# Editing a three-helix patch of side chains: seventeen trials on one binder

The target is a PilZ domain-containing protein from Marinobacterium, and the sequence shown may be only one domain of it.

Target sequence: MHDDRRLHPRVDTDLDAQVLVGQDNLPVRMVNLSVGGLMIEGSGQLAGLSASPATGTIEIGVRFDLEHQPVNGTCRVVYKRRLSADKAALGLKIIDMDEALRAAIDRYVRKNLTY

Starting binder sequence: MEEEIKEVQDFLMDFPDDKYLNRFVEAAAKFFGQPYERLELIEKALENSEYLSFALKFFRELRKKVLQ

This is the structural model for those sequences.
């Protein structure tokens, strides 16, 4: 396995999470998860996030528990979409996370993909 | 339209490598005749039927080449 074209399996979820935007922790709902990223739904203000002029990207922190295992990391926004005045959907790619925590995600995903 | 939006969202997350998103941006620029910033283009693809149709065609073709 040498190619970054590999897809990570994803599972549907309904898990509480928090995103760190600047100094603010915002509650969100995680609607799916993989070792490479997650999709979330939260406050409509998330649709208004702007890319940093320095990087051209939107990077936010994420925190959640997987079966009592705390997980945290840094994500880049792949897409953002306003669903309503009060609700936004974001696709997040994990760009920095401890290897042990990525392994915890992988174990969770594999466990929940079983036939 | 909502099912197609979901499909594009899934494609965007299925191709995490920047090279595929860069190819999407370049293809869109050629097809629509103007440059795009990546996040702006992706937002348009999730809001606008013409951009959505273009994105679906692009990512369905890409998936055939890469992920089957």
């Amino acid at each position: 396995m040498h190619d970054d074209r590999r897809l990570h399996p994803r599972v549907d979820t309904d898990l509480d999470a928090q995103v760190l935007v600047g100094q603010d922790n915002l509650p969100v709902r995680m609607v799916n998860l993989s070792v490479g990223g997650l999709m979330i739904e939260g406050s409509g203000q998330l649709a208004g996030l702007s890319a940093s002029p320095a990087t051209g990207t939107i990077e936010i922190g994420v925190r959640f528990d997987l079966e009592h295992q705390p997980v945290n990391g840094t994500c880049r926004v792949v897409y953002k979409r306003r669903l309503s005045a009060d609700k936004a959907a974001l696709g997040l790619k994990i760009i920095d996370m401890d290897e042990a925590l990525r392994a915890a995600i992988d174990r969770y995903v594999r466990k929940n993909l079983t036939y | 339209m909502e099912e197609e939006i979901k499909e594009v969202q899934d494609f965007l997350m299925d191709f995490p490598d920047d090279k595929y998103l860069n190819r999407f941006v370049e293809a869109a620029a050629k097809f629509f005749g103007q440059p795009y910033e990546r996040l702006e283009l992706i937002e348009k693809a999730l809001e606008n039927s013409e951009y959505l149709s273009f994105a679906l065609k692009f990512f369905r073709e890409l998936r055939k080449k890469v992920l089957q």

Nothing here was tested in a laboratory: the structures and the effects on binding are all computed by a model.

## Trial 1: aspartate 14 to proline, glutamate 43 to aspartate

What if the binder's aspartate 14, on helix 1, becomes proline while glutamate 43, on helix 3, shortens to aspartate? The pair is predicted to be severely damaging, so the starting design remains the template, the best design so far. There, Asp14 pairs with the target's Arg10 and touches its Leu7, while Glu43 pairs with the target's Lys80. The variant has no reliably placed interface to compare. Proline removes a negative charge that faces an arginine, which may contribute, but the two swaps cannot be separated.

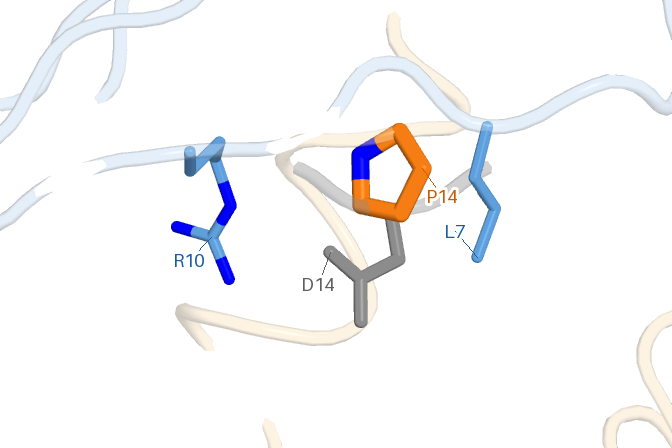
Aspartate 14 to proline, laid onto the earlier design's pose, with the old side chain in gray, the new one in orange and the target's Leu7 and Arg10 in blue. These views use one predicted model apiece and draw its polar contacts as dashes; the discussion ignores those that don't recur across predictions.

## Trial 2: proline 16 to aspartate, leucine 46 to isoleucine

Can the loop after helix 1 take an acid at position 16 while leucine 46, on helix 3, becomes isoleucine? This combination is expected to be a far weaker binder, and the template stands. Its Pro16 rests against the target's Lys93 and bonds to it through the backbone; Leu46 covers the target's Tyr79 and Arg81. The model cannot place the variant with confidence, so the contacts leave the cause open.

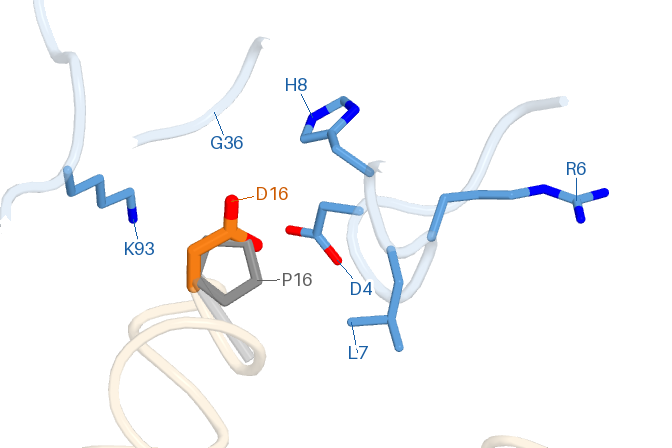
Proline 16 to aspartate, laid onto the earlier design's pose, near the target's Leu7 and Lys93.

## Trial 3: isoleucine 5 to glutamine, lysine 6 to leucine, leucine 67 to valine

How does the binder respond to two swaps on helix 1, at positions 5 and 6, plus a trimmed leucine 67 on helix 4? It comes out far behind in the prediction, and the template is unchanged. Ile5 lies against the target's Arg81, but Gln5 only grazes it. Val67 loses Leu67's contact with the target's Leu7, and the binder's Glu2 drops its salt bridge to Arg81. Position 6 touches nothing steadily either way. The polar glutamine may cover Arg81 less well, though the swaps came together.

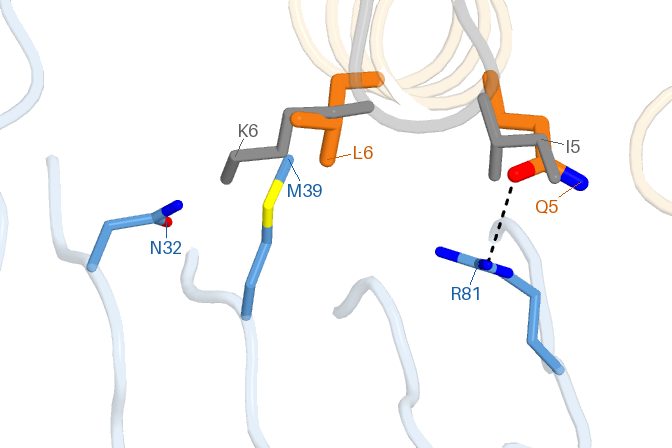
Isoleucine 5 to glutamine and lysine 6 to leucine, near the target's Asn32, Met39 and Arg81.

## Trial 4: aspartate 14 to serine, leucine 39 to arginine, valine 66 to threonine

What do three more polar or charged replacements do, one each on helices 1, 3 and 4? Together they are predicted to impair binding badly, and the template holds its place. In it, Asp14 pairs with the target's Arg10, Leu39 sits on the target's Ile58, and Val66 touches the target's Arg5. No dependable pose emerges for the variant. Arginine is a poor chemical match for Ile58, a plausible factor but not an isolated one.

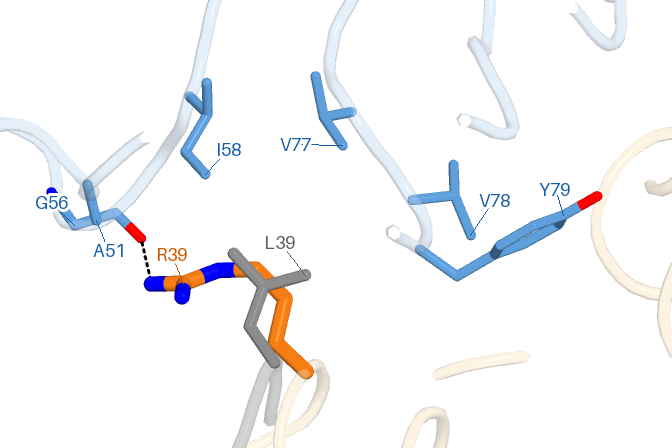
Leucine 39 to arginine, near the target's Ile58, Val77 and Tyr79.

## Trial 5: glutamine 9 to isoleucine, proline 16 to glutamine

Would a greasier helix 1 at position 9 work alongside a polar glutamine in the loop at 16? The model expects a much weaker binder, so the template carries on. Gln9 contacts the target's Tyr79, and Pro16 contacts its Lys93. The new interface is too uncertain to read, and neither swap can be singled out.

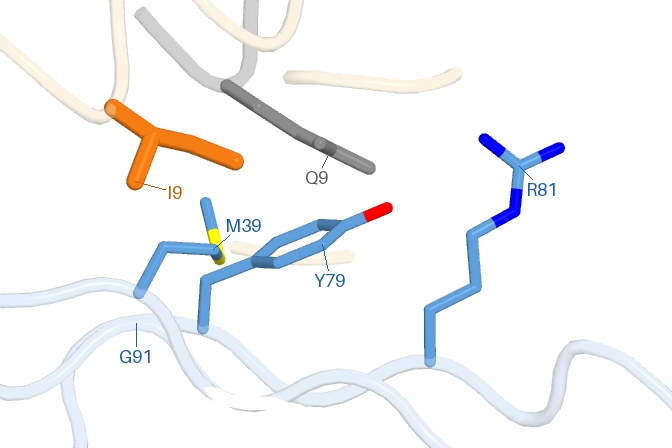
Glutamine 9 to isoleucine, near the target's Met39, Tyr79 and Arg81.

## Trial 6: lysine 44 to leucine, leucine 46 to phenylalanine

What happens when helix 3 gains a leucine at position 44 and an aromatic ring at 46? The variant comes out ahead in the prediction and becomes the new template. Phe46 keeps Leu46's two partners, the target's Tyr79 and Arg81, and its larger aromatic face may cover them better. Position 44 has no steady target contact before or after, yet its share is unknown. Elsewhere, the binder's Leu67 now reaches the target's Arg5, and Asp17 no longer crowds the like-charged Asp4 of the target.

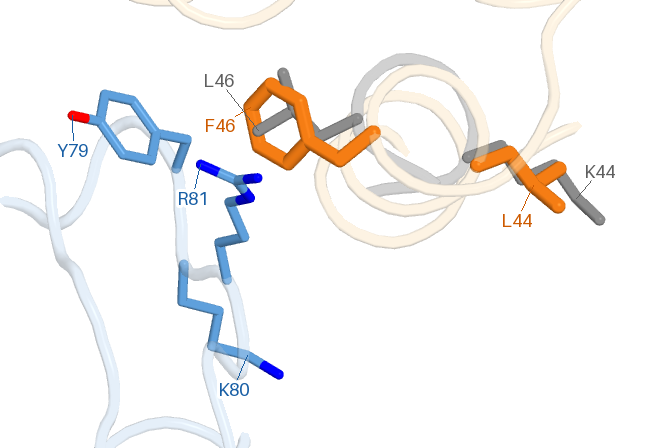
Leucine 46 to phenylalanine and lysine 44 to leucine, near the target's Tyr79, Lys80 and Arg81.

## Trial 7: methionine 13 to lysine

Can methionine 13, on helix 1, give way to a charged lysine? This lone swap is predicted to be severely damaging, and the template from trial 6 stays. Met13 nestles among the target's Gly37, Met39, Val78, Tyr79, Gly91 and Leu92. The variant's own contacts cannot be trusted, but a positive charge is probably ill suited to so largely nonpolar a setting.

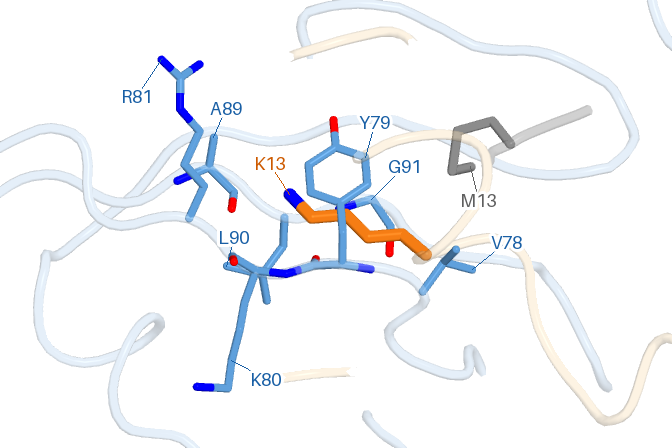
Methionine 13 to lysine, laid onto the earlier design's pose, near the target's Val78, Tyr79 and Gly91.

## Trial 8: aspartate 10 to glutamate, phenylalanine 46 to tyrosine, arginine 63 to isoleucine

Do a longer acid on helix 1, a hydroxyl on the ring at 46 and a greasy residue on helix 4 help? As a set they fall far behind in the prediction, and the template is retained. Asp10 forms a salt bridge with the target's Arg10, Phe46 covers Tyr79 and Arg81, and Arg63 has no steady target contact. With the variant's placement unsure, the contacts do not say which swap matters.

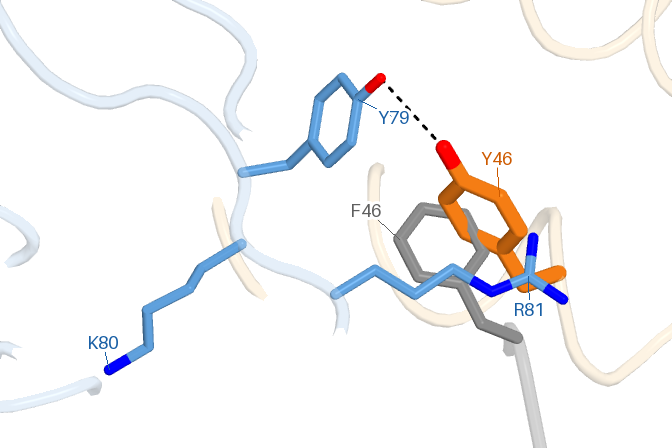
Phenylalanine 46 to tyrosine, near the target's Tyr79, Lys80 and Arg81.

## Trial 9: isoleucine 5 to glycine, leucine 12 to valine

How much side chain can helix 1 give up at positions 5 and 12? This much, taken together, is expected to make a far weaker binder, and the template does not change. Ile5 covers the target's Arg81 and Leu12 its Tyr79. The model finds no trustworthy arrangement for the variant. Lost bulk is a likely contributor, since glycine has no side chain and valine is smaller than leucine.

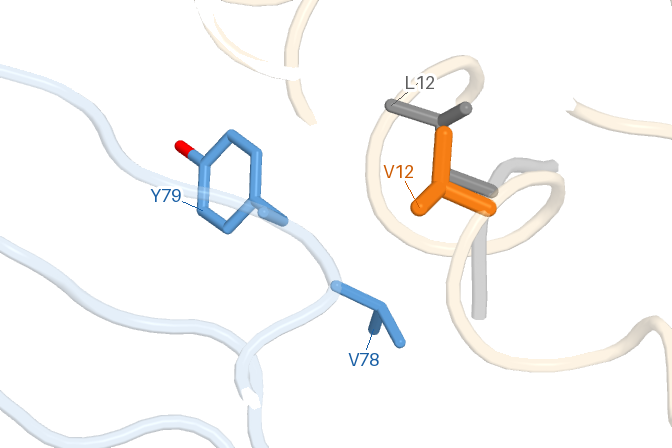
Leucine 12 to valine, near the target's Val78 and Tyr79.

## Trial 10: aspartate 17 to glutamate

Does one extra carbon matter in the loop, where aspartate 17 becomes glutamate? This single swap is predicted to be advantageous, and it is carried forward as the template. The contacts do not readily explain why: Asp17 has a salt bridge to the target's Lys93, whereas Glu17 only brushes that lysine. Meanwhile the binder's Met13 gains contact with the target's Arg10, and Leu67 loses its touch on Arg5.

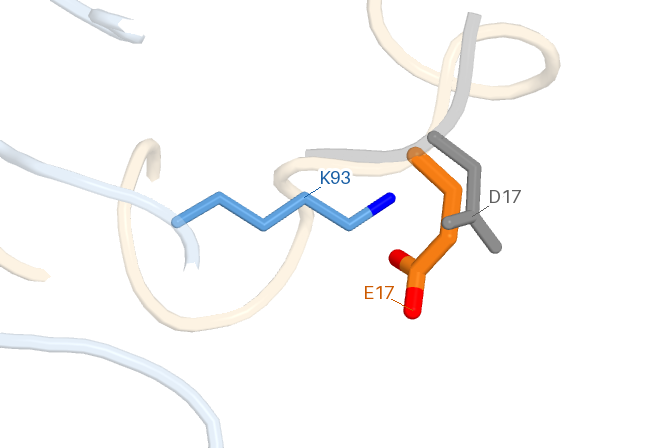
Aspartate 17 to glutamate, near the target's Lys93.

## Trial 11: methionine 1 to asparagine, proline 16 to serine, glutamate 40 to serine

What if the loop residue at 16 becomes a small serine, with polar swaps at the chain's start and at position 40 on helix 3? The trio is predicted to improve binding, and it becomes the template. Pro16 touches only the target's Lys93 in the previous template; Ser16 touches both Val78 and Lys93. Its small size may suit that spot. Positions 1 and 40 meet no target residue steadily, and Met13 loses Arg10 again, so credit stays shared.

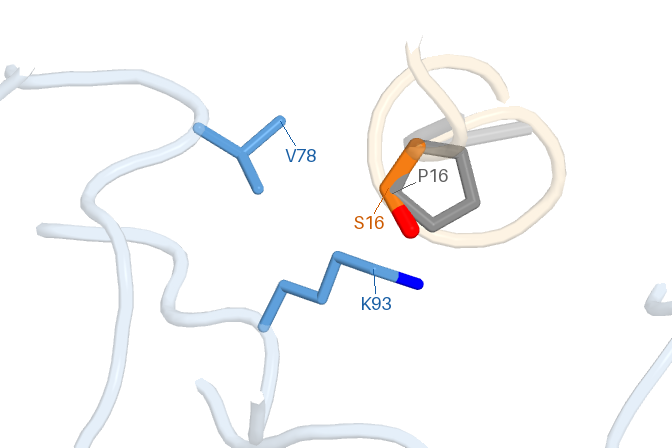
Proline 16 to serine, near the target's Val78 and Lys93.

## Trial 12: glutamate 7 to aspartate, glutamate 43 to glycine

Can glutamate 43, on helix 3, be stripped to glycine while glutamate 7, on helix 1, shortens? The prediction puts this pair far behind, leaving the template as it was. Glu43 holds the target's Lys80 by salt bridge and packing, and Gly43 does neither. Losing that charge is a reasonable suspect, even though Ser16 gains a backbone hydrogen bond to the target's Arg76. Position 7 has no steady target contact in either version.

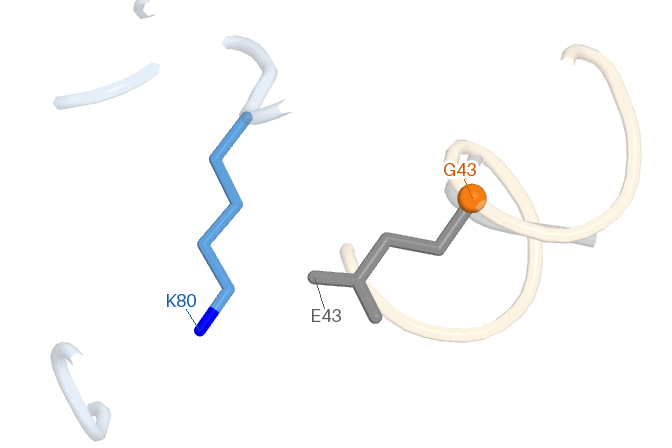
Glutamate 43 to glycine, near the target's Lys80.

## Trial 13: glutamate 7 to glutamine, leucine 21 to lysine, phenylalanine 46 to methionine

Will a flexible methionine serve at 46, with swaps at 7 on helix 1 and 21 on helix 2? The combination is predicted to impair binding severely, so the template survives. Met46 still covers the target's Tyr79 and Arg81, but the whole binder shifts. Gln9 loses its hydrogen bond to Arg81, Ser16 leaves Val78, and Glu43 no longer packs against Lys80. Leu21's faint touch on Val78 also vanishes. Which swap drives the shift is unclear.

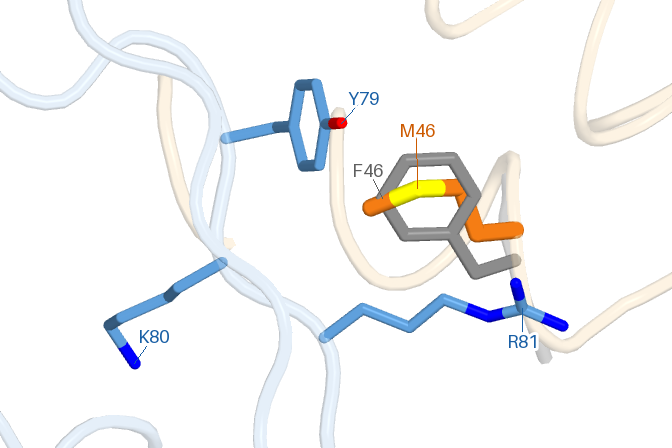
Phenylalanine 46 to methionine, near the target's Tyr79, Lys80 and Arg81.

## Trial 14: glutamine 9 to lysine, leucine 39 to glutamine, arginine 63 to methionine

What follows from a positive charge at 9, a polar group at 39 and a methionine at 63? A far weaker binder is expected, and the template remains. Gln9 contacts the target's Tyr79 and hydrogen-bonds to Arg81; Leu39 covers Ile58. The variant has no pose worth reading. Lysine near Arg81 would set like charges close together, one possible reason among three swaps.

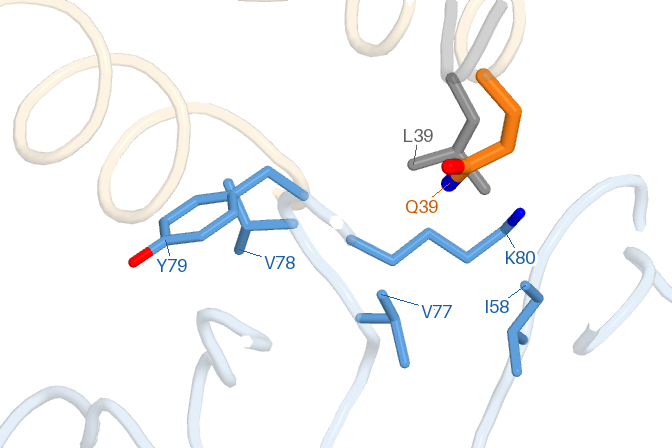
Leucine 39 to glutamine, laid onto the earlier design's pose, near the target's Ile58, Val77 and Tyr79.

## Trial 15: leucine 67 to alanine

Is leucine 67, near the end of helix 4, needed at full size? Cutting it to alanine is predicted to be tolerated, with binding about the same, and the template is kept. Leu67's contact with the target's Leu7 disappears, while Ser16 trades packing on Lys93 for a hydrogen bond to it. The lost contact seems to count for little.

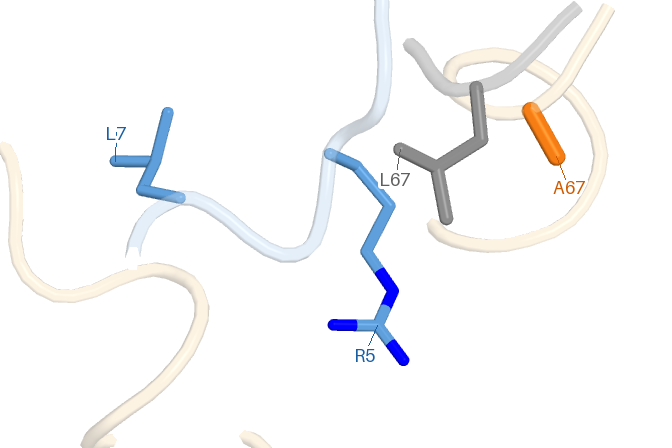
Leucine 67 to alanine, near the target's Arg5 and Leu7.

## Trial 16: leucine 39 to proline

Can helix 3 accept a proline at position 39? Alone, this swap comes out behind in the prediction, and the template stays put. Pro39 loses Leu39's contact with the target's Ile58. Glu43, on the same helix, also loses its packing and salt bridge with Lys80, and Ser16 swaps its packing on Lys93 for a backbone hydrogen bond to Arg76. Proline fits poorly within helices, which may be why the losses spread.

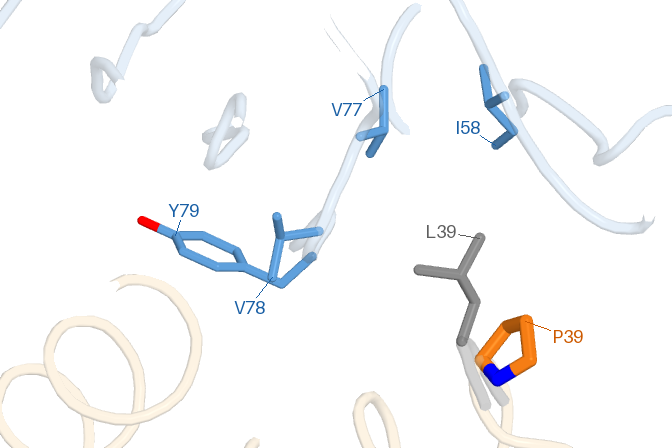
Leucine 39 to proline, near the target's Ile58, Val77 and Tyr79.

## Trial 17: glutamate 2 to methionine, serine 16 to glutamate, phenylalanine 46 to alanine

What if helix 1 loses its acid at position 2, the loop gains one at 16, and the ring at 46 shrinks to a methyl group? Together these are predicted to be severely damaging, and the template is not replaced. Met2 loses Glu2's salt bridge to the target's Arg81, Glu16 keeps Lys93 but leaves Val78, and Ala46 keeps Arg81 but leaves Tyr79. Less charge pairing and less aromatic cover both plausibly hurt.

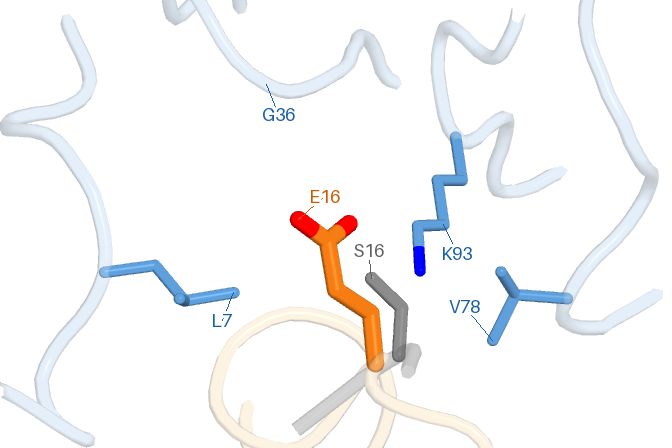
Serine 16 to glutamate, near the target's Leu7, Val78 and Lys93.

## The design that remains

The best design overall is the one from trial 11, expected to be a far stronger binder than the start.

Final binder sequence: NEEEIKEVQDFLMDFSEDKYLNRFVEAAAKFFGQPYERLSLIELAFENSEYLSFALKFFRELRKKVLQ

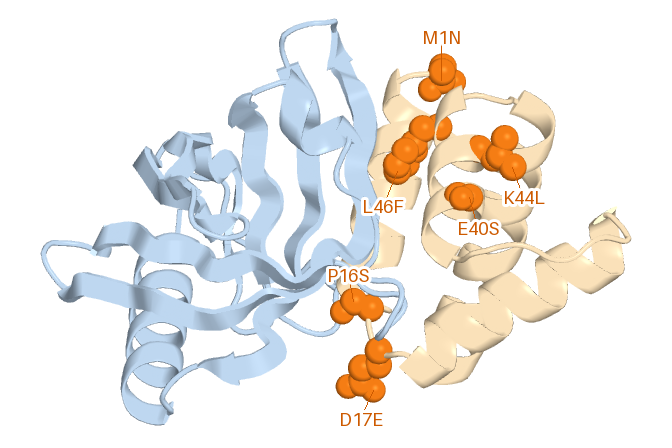
The whole final complex, with the target in pale blue, the binder in pale orange and the side chains that differ from the start as orange spheres.

## What this target wants from a binder

The predictions favor a nonpolar centre ringed by acids. At the centre, methionine 13 meets the target's Gly37, Met39, Val78, Tyr79, Gly91 and Leu92, and lysine there is the clearest single swap to avoid. Position 46 faces Tyr79 and Arg81. Phenylalanine is favored there, although it arrived with another swap, and isoleucine, tyrosine, methionine and alanine appear only in losing combinations. Leucine 39 suits Ile58: proline alone does worse, while arginine and glutamine fail in company. Isoleucine 5 and leucine 12 add nonpolar cover over Arg81 and Tyr79, but their replacements were never tested alone.

Around this centre, the target's basic residues call for acids: glutamate 2 for Arg81, aspartates 10 and 14 for Arg10, aspartate 18 for Arg76 and glutamate 43 for Lys80. Position 18 was never varied, and the others changed only in combinations. Even the like-charged swaps at 10 and 43 sit in losing sets, so keeping the original acids is the cautious choice.

In the loop, glutamate is favored over aspartate at 17, for reasons the contacts leave unclear. Small serine at 16 belongs to an improved set, whereas aspartate, glutamine and glutamate there occur only in poor ones. Position 67 looks forgiving, since alanine alone changes little. Above all, the predictions advise against putting positive charge into the nonpolar centre or proline into helix 3.